The target is Carrier domain-containing protein: MTAGTEARSALRGRVAELVSGATDGELTGTELLADGGSLTALGVTSLAFLRLIDTVEEEFGIILDLDGPFRFLDDLDGLVDHIAELTGDGEDHG

The starting antibody Fv, numbered sequentially along each chain: VH: QVQLVQSGAEVKKPGASVKVSCKASGYNVTDFSIHWVRQAPGQGLEWMGRIGRHDSPRKYAPRLQDRVTMTRDTSTSTVYMELSSLRSEDTAVYYCARGGISEGVGLAYWGQGTTVTVSS VL: DVVMTQSPLSLPVTLGQPASISCKSSQSLVDSYGYSLLNWFQQRPGQSPRRLIYEASNRDSGVPDRFSGSGSGTDFTLKISRVEAEDVGVYYCMQRFESPQTFGQGTRLEIK

This is the structural model for those sequences.
Amino acid sequence: MTAGTEARSALRGRVAELVSGATDGELTGTELLADGGSLTALGVTSLAFLRLIDTVEEEFGIILDLDGPFRFLDDLDGLVDHIAELTGDGEDHG
Amino acid sequence: QVQLVQSGAEVKKPGASVKVSCKASGYNVTDFSIHWVRQAPGQGLEWMGRIGRHDSPRKYAPRLQDRVTMTRDTSTSTVYMELSSLRSEDTAVYYCARGGISEGVGLAYWGQGTTVTVSS
Amino acid sequence: DVVMTQSPLSLPVTLGQPASISCKSSQSLVDSYGYSLLNWFQQRPGQSPRRLIYEASNRDSGVPDRFSGSGSGTDFTLKISRVEAEDVGVYYCMQRFESPQTFGQGTRLEIK
Repeated sequence: MTAGTEARSALRGRVAELVSGATDGELTGTELLADGGSLTALGVTSLAFLRLIDTVEEEFGIILDLDGPFRFLDDLDGLVDHIAELTGDGEDHG
Repeated sequence: QVQLVQSGAEVKKPGASVKVSCKASGYNVTDFSIHWVRQAPGQGLEWMGRIGRHDSPRKYAPRLQDRVTMTRDTSTSTVYMELSSLRSEDTAVYYCARGGISEGVGLAYWGQGTTVTVSS
Repeated sequence: DVVMTQSPLSLPVTLGQPASISCKSSQSLVDSYGYSLLNWFQQRPGQSPRRLIYEASNRDSGVPDRFSGSGSGTDFTLKISRVEAEDVGVYYCMQRFESPQTFGQGTRLEIK
């Protein structure tokens, strides 16, 4: 188990908590971590996505530019990878 | 219901500036980007730029970047596009349109357009 | 900048017949999830543009099913299965893959 893998796993756990909070707990962190599928298919609404965006930007001190590719928002791991890229926390082997 | 309502037509002299407003309703104006697109008479659509959700990023078309400024006033839910050093080729209809996510990103909602005429 | 090239630029069509408009991009518009970030707009005479199709093939709500979009990557097509009088106008493709976002030159559809 590498330090990068542990850091990403911790980030994934934290992001799952933020998604759960954006749904007012209608989806649990456990459900999100177990199912890596579409957040929309799991029932995340447009309003919950707006809350999620705000929470993620505040938590990680980043700005999400949503005028281009935005589908990373609908995938827990896609969102995690995007956050890691913007904060410099992701693994980079070159 | 999402609406974008723009200010009225303007007639300007070469060298002047114009500031077109785009008032948003039916949503929180800070949640989405606003793009500006113009169309000269008989011509196609030209993307001018956008102002992001938190006024960042501001992205302008390279050929206009020296003359265009986009701002937002959240207290009035209004976005502005200002174009300076006007020339006759700036005569066009100017549209605002909402960007960002939701309903398939890519300018789903448009203002009615503002005609700007630049003539001597 | 991504260059969007439409053909034809002028498209006279007999009422009730099909119409087809091509749009080519100077680079791939496919994101990491396989979606092509290409939209189609219709502009009727004297009106603001109206989005018809998003992500190459998804029809907006309220758009008649005679309109369809297809293609992926760099080559895209908008089709109208049976042209009606209300379809007169200019059609634009637009990419949203990268900034600055860019439009094709437009295709003027007229009834002959």

All structures here are computed rather than measured, so every effect on binding is a prediction.

The first design, VH P57D, scores above the starting sequence. Proline in CDR-H2 rests against target D65, whereas aspartate lies against target I63. Nearby, VH R53 gains packing with target L66 and VH H54 with target E57, while VH R50 loses its packing with target D67. The aspartate forms no salt bridge, so the benefit may come from how the loop settles. The mutation enters the parent sequence.

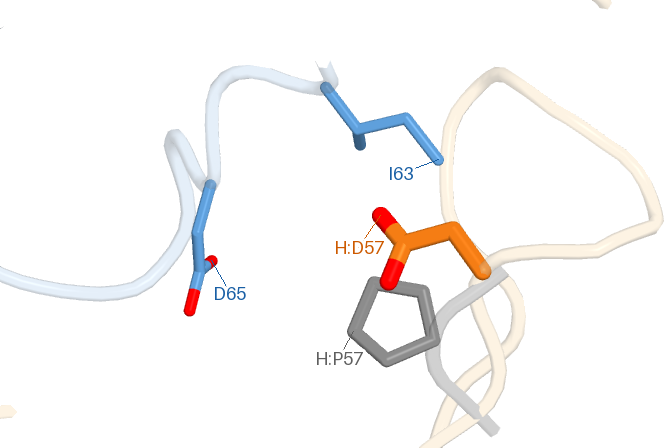
VH P57D beside target I63 and D65, with the old side chain in gray, the new one in orange and target residues in blue. The close-ups each come from a single predicted structure, whose polar contacts are dashed; the text counts only contacts that most of the models share.

VH H35N is predicted to weaken binding. The CDR-H1 histidine hydrogen-bonds to target D67 and packs against it, and the smaller asparagine keeps only the bond. VH R53 also shifts from target L66 to I53, and VL D31 loses touch with target P69. The ring seems to supply a fit that hydrogen bonding alone cannot replace, and histidine stays.

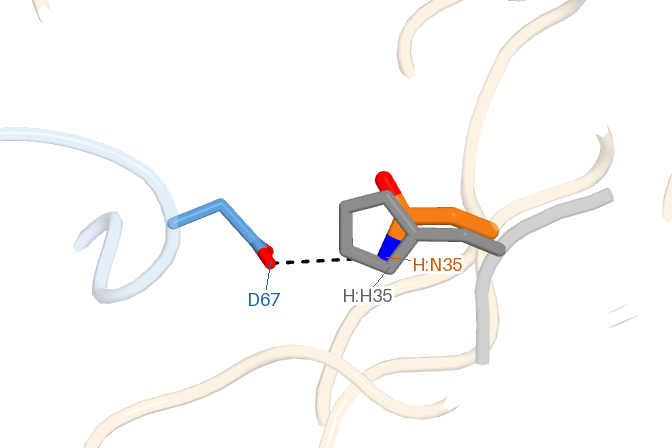
VH H35N next to target D67.

With VL R96Q, predicted binding is improved. Arginine in CDR-L3 hydrogen-bonds to the backbone of target G68 and leans on F70. Glutamine instead bonds to the backbone of target D67, a residue that VH V105 now touches too. A shorter, neutral side chain may fit this target loop more comfortably. The parent sequence now carries VH P57D and VL R96Q.

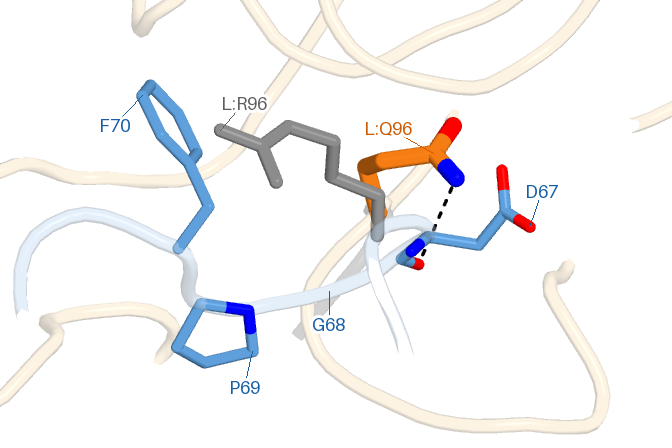
VL R96Q along target D67, G68, P69 and F70.

VH R50Q scores below the parent sequence. This CDR-H2 arginine forms salt bridges with target D65 and D67. Glutamine hydrogen-bonds to D67 and packs against it, but no longer engages D65. These closely spaced carboxylates probably favor a positive partner here, and arginine is kept.

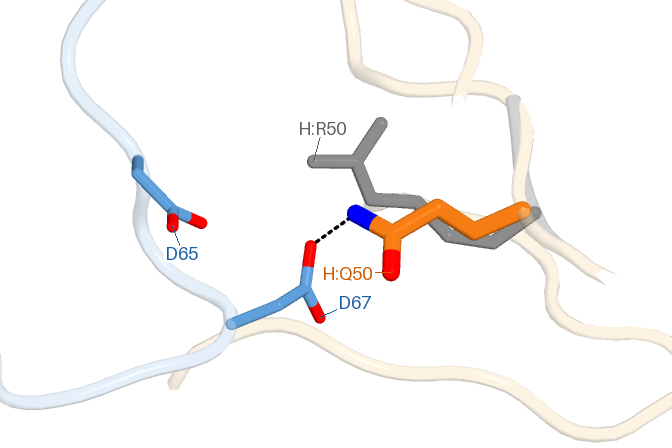
VH R50Q facing target D65 and D67.

VL E55A is predicted to destabilize the complex severely. Glutamate in CDR-L2 pairs with target R71, a salt bridge that alanine cannot make. Its loss is a plausible cause, but the mutant cannot be placed reliably on the target, so its contacts are unknown. The mutation is dropped.

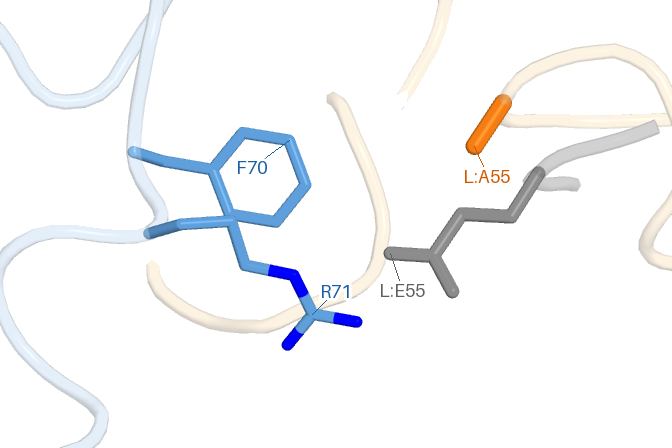
VL E55A near target F70 and R71.

Predicted binding is greatly reduced by VH S33Q. Serine in CDR-H1 hydrogen-bonds to target D67, and so does glutamine. However, VH H35 loses its bond and packing with D67, and VH R53 loses contact with target L66. A new salt bridge from VH K59 to target D67 does not compensate. The longer side chain probably crowds the groups around that aspartate, and serine is retained.

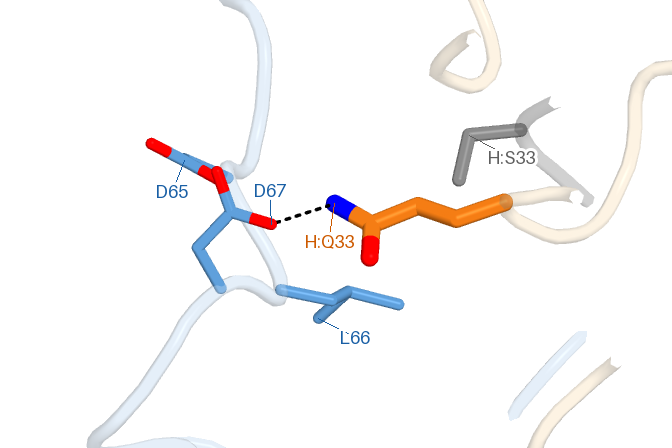
VH S33Q with target D65, L66 and D67.

VH S102F is predicted to strengthen binding. Serine at this CDR-H3 position has no consistent contact with the target, while phenylalanine lies against target T40, F49, F70, R71 and D74. Elsewhere, VH F32 gains target L50, VH R53 moves from target L66 to I53, and target D67 loses its bond to the VH G100 backbone and its contact with VH V105. Covering a partly aromatic patch with a ring appears to outweigh those losses. The mutation joins the parent sequence.

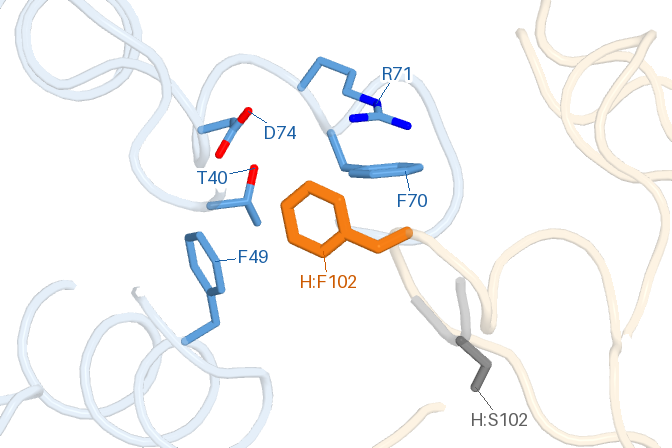
VH S102F among target T40, F49, F70, R71 and D74, with the old binder laid onto the new pose.

VH R53T scores far below this parent sequence. The CDR-H2 arginine reaches a target helix, packing against I53 and forming salt bridges with D54 and E57. Threonine only grazes E57. It seems to lack the length and charge that this acidic surface calls for, and it is not adopted.

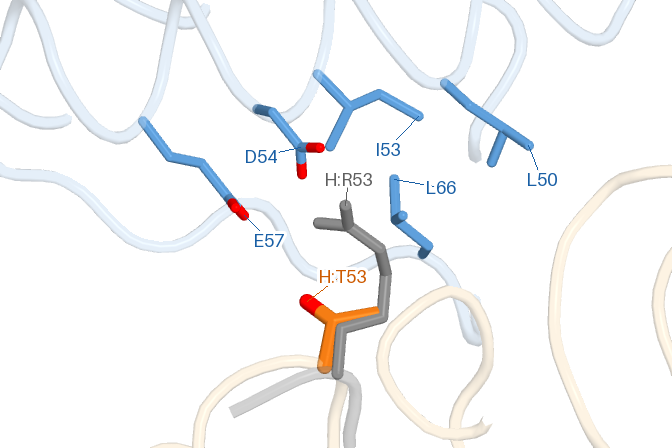
VH R53T opposite target L50, I53, D54, E57 and L66.

VH K59R leaves predicted binding essentially unchanged. Lysine in CDR-H2 forms a salt bridge with target D65, and arginine reproduces it. The shape of the charged group seems to matter little here, and the parent sequence keeps lysine.

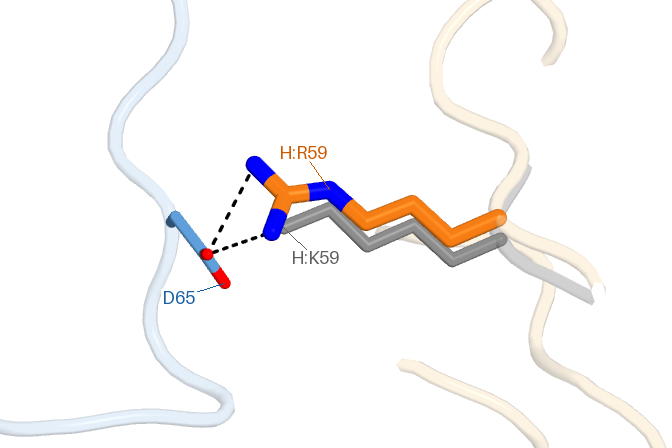
VH K59R beside target D65.

VH R53V is predicted to be highly damaging. Valine gives up arginine's salt bridges to target D54 and E57 and its packing with I53, leaving only marginal contact with E57. Added packing between VL Q96 and target D67 does not offset this. Polar threonine and nonpolar valine fare alike, which points to the loss of the long, positive side chain as the cause. Arginine remains.

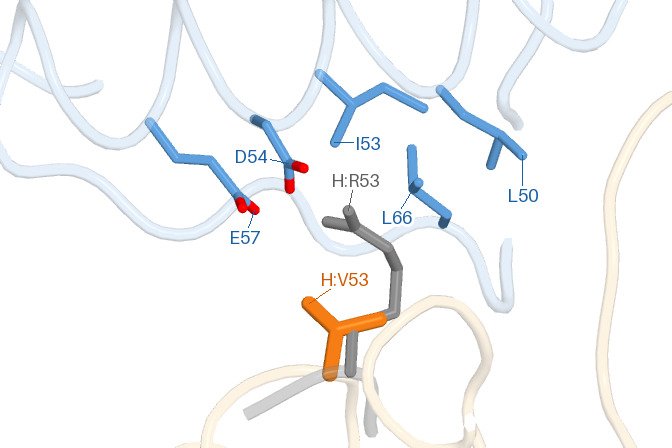
VH R53V with target L50, I53, D54, E57 and L66.

VH F32Y is predicted to be tolerated, with no clear gain. Either ring in CDR-H1 rests on target L50, so the hydroxyl appears to add little. A close approach between the like charges of VH D31 and target D54 disappears, without evident benefit. Phenylalanine stays.

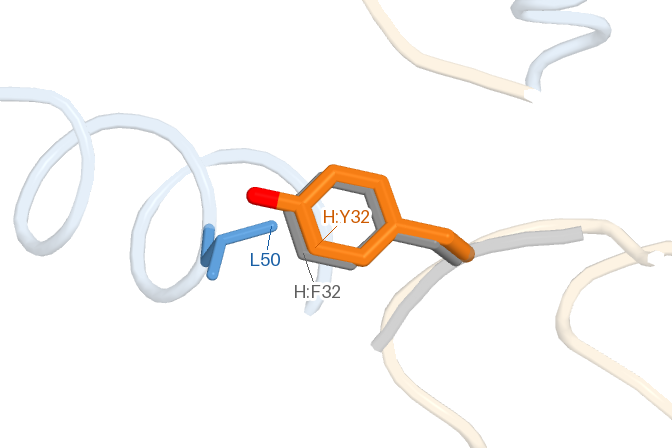
VH F32Y against target L50.

The VH V105F design scores about level with the parent sequence. Valine in CDR-H3 touches target F70, and phenylalanine keeps that contact while extending to G68. VH D31 again sits clear of target D54. There appears to be room for a ring but little to gain from it, so valine is kept.

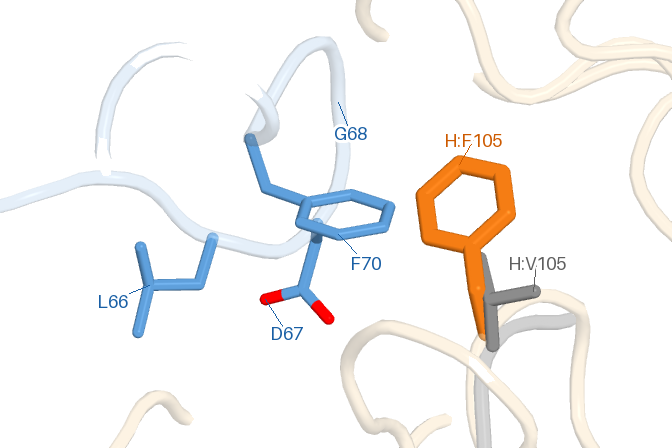
VH V105F near target L66, D67, G68 and F70.

VL D31I is predicted to weaken binding sharply. The CDR-L1 aspartate sits against target P69, and the isoleucine design yields no dependable model of the complex. That modest contact does not explain so large an effect, although the aspartate might help to shape its own loop. The mutation is set aside.

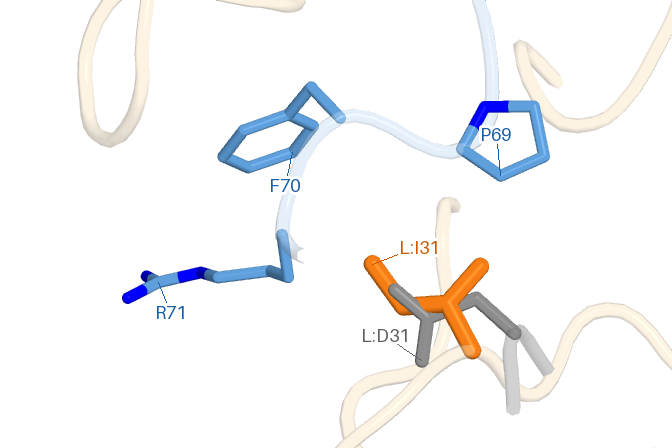
VL D31I by target P69, F70 and R71.

With VH F102W, predicted binding is about the same. Tryptophan keeps phenylalanine's contacts with target T40, F49, F70 and D74, and exchanges R71 for L73. Either aromatic side chain seems to cover the patch adequately, and phenylalanine stays in the parent sequence.

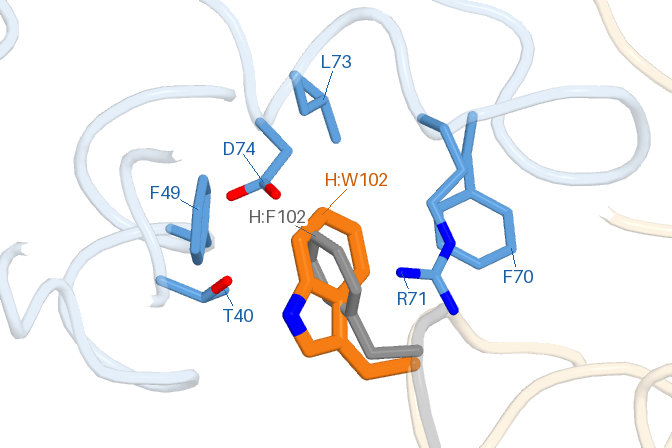
VH F102W among target T40, F49, F70, R71, L73 and D74.

VH S33K is predicted to destabilize the complex greatly. Lysine replaces serine's hydrogen bond to target D67 with packing and a salt bridge. VH K59 also pairs with D67, and VH D31 moves clear of target D54. Yet VH H35 loses its hold on D67, just as it does with glutamine at VH 33. A long side chain here probably disrupts the site even when its charge is complementary, and serine is kept.

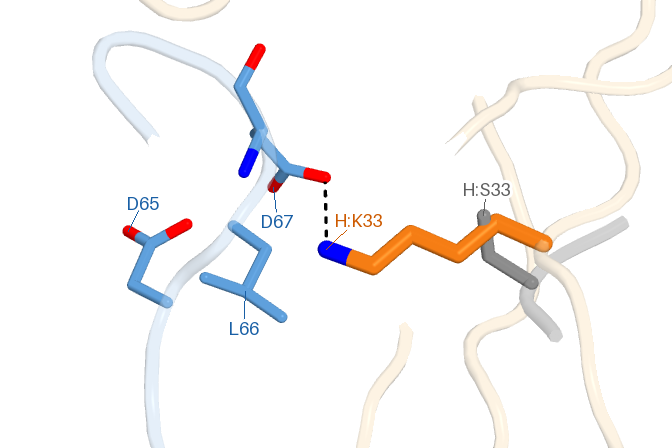
VH S33K beside target D65, L66 and D67.

The best design combines VH P57D/S102F with VL R96Q, and its predicted binding is greatly improved over the start: VH: QVQLVQSGAEVKKPGASVKVSCKASGYNVTDFSIHWVRQAPGQGLEWMGRIGRHDSDRKYAPRLQDRVTMTRDTSTSTVYMELSSLRSEDTAVYYCARGGIFEGVGLAYWGQGTTVTVSS VL: DVVMTQSPLSLPVTLGQPASISCKSSQSLVDSYGYSLLNWFQQRPGQSPRRLIYEASNRDSGVPDRFSGSGSGTDFTLKISRVEAEDVGVYYCMQQFESPQTFGQGTRLEIK

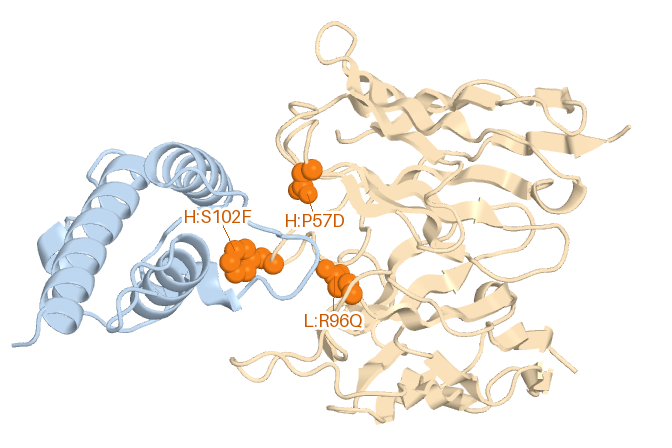
The whole final complex, with the target in pale blue, the binder in pale orange and the side chains that differ from the start as orange spheres.

The predictions favor a binder that surrounds the target loop from D65 to F70 and complements the charges on the neighboring helices. Around target D65 and D67, they favor a small serine at VH 33, histidine at VH 35 and arginine at VH 50, with either lysine or arginine at VH 59. Glutamine is preferred to arginine at VL 96, where it joins VL Q101 in bonding to the target backbone, and aspartate is preferred to proline at VH 57. On the helices, target D54 and E57 call for the long, positive VH R53, while target R71 pairs with the acidic VL E55.

The patch around target F49 and F70 favors an aromatic residue at VH 102. VH I101 and VL Y33, Y35 and L37 provide further packing in the model, though no design varies them. Larger side chains at VH 32, 102 and 105 bring no further predicted gain. The changes to avoid are lengthening VH S33, shrinking VH H35, removing the charge from VH R50, VH R53 or VL E55, and replacing VL D31 with a hydrophobic residue such as isoleucine.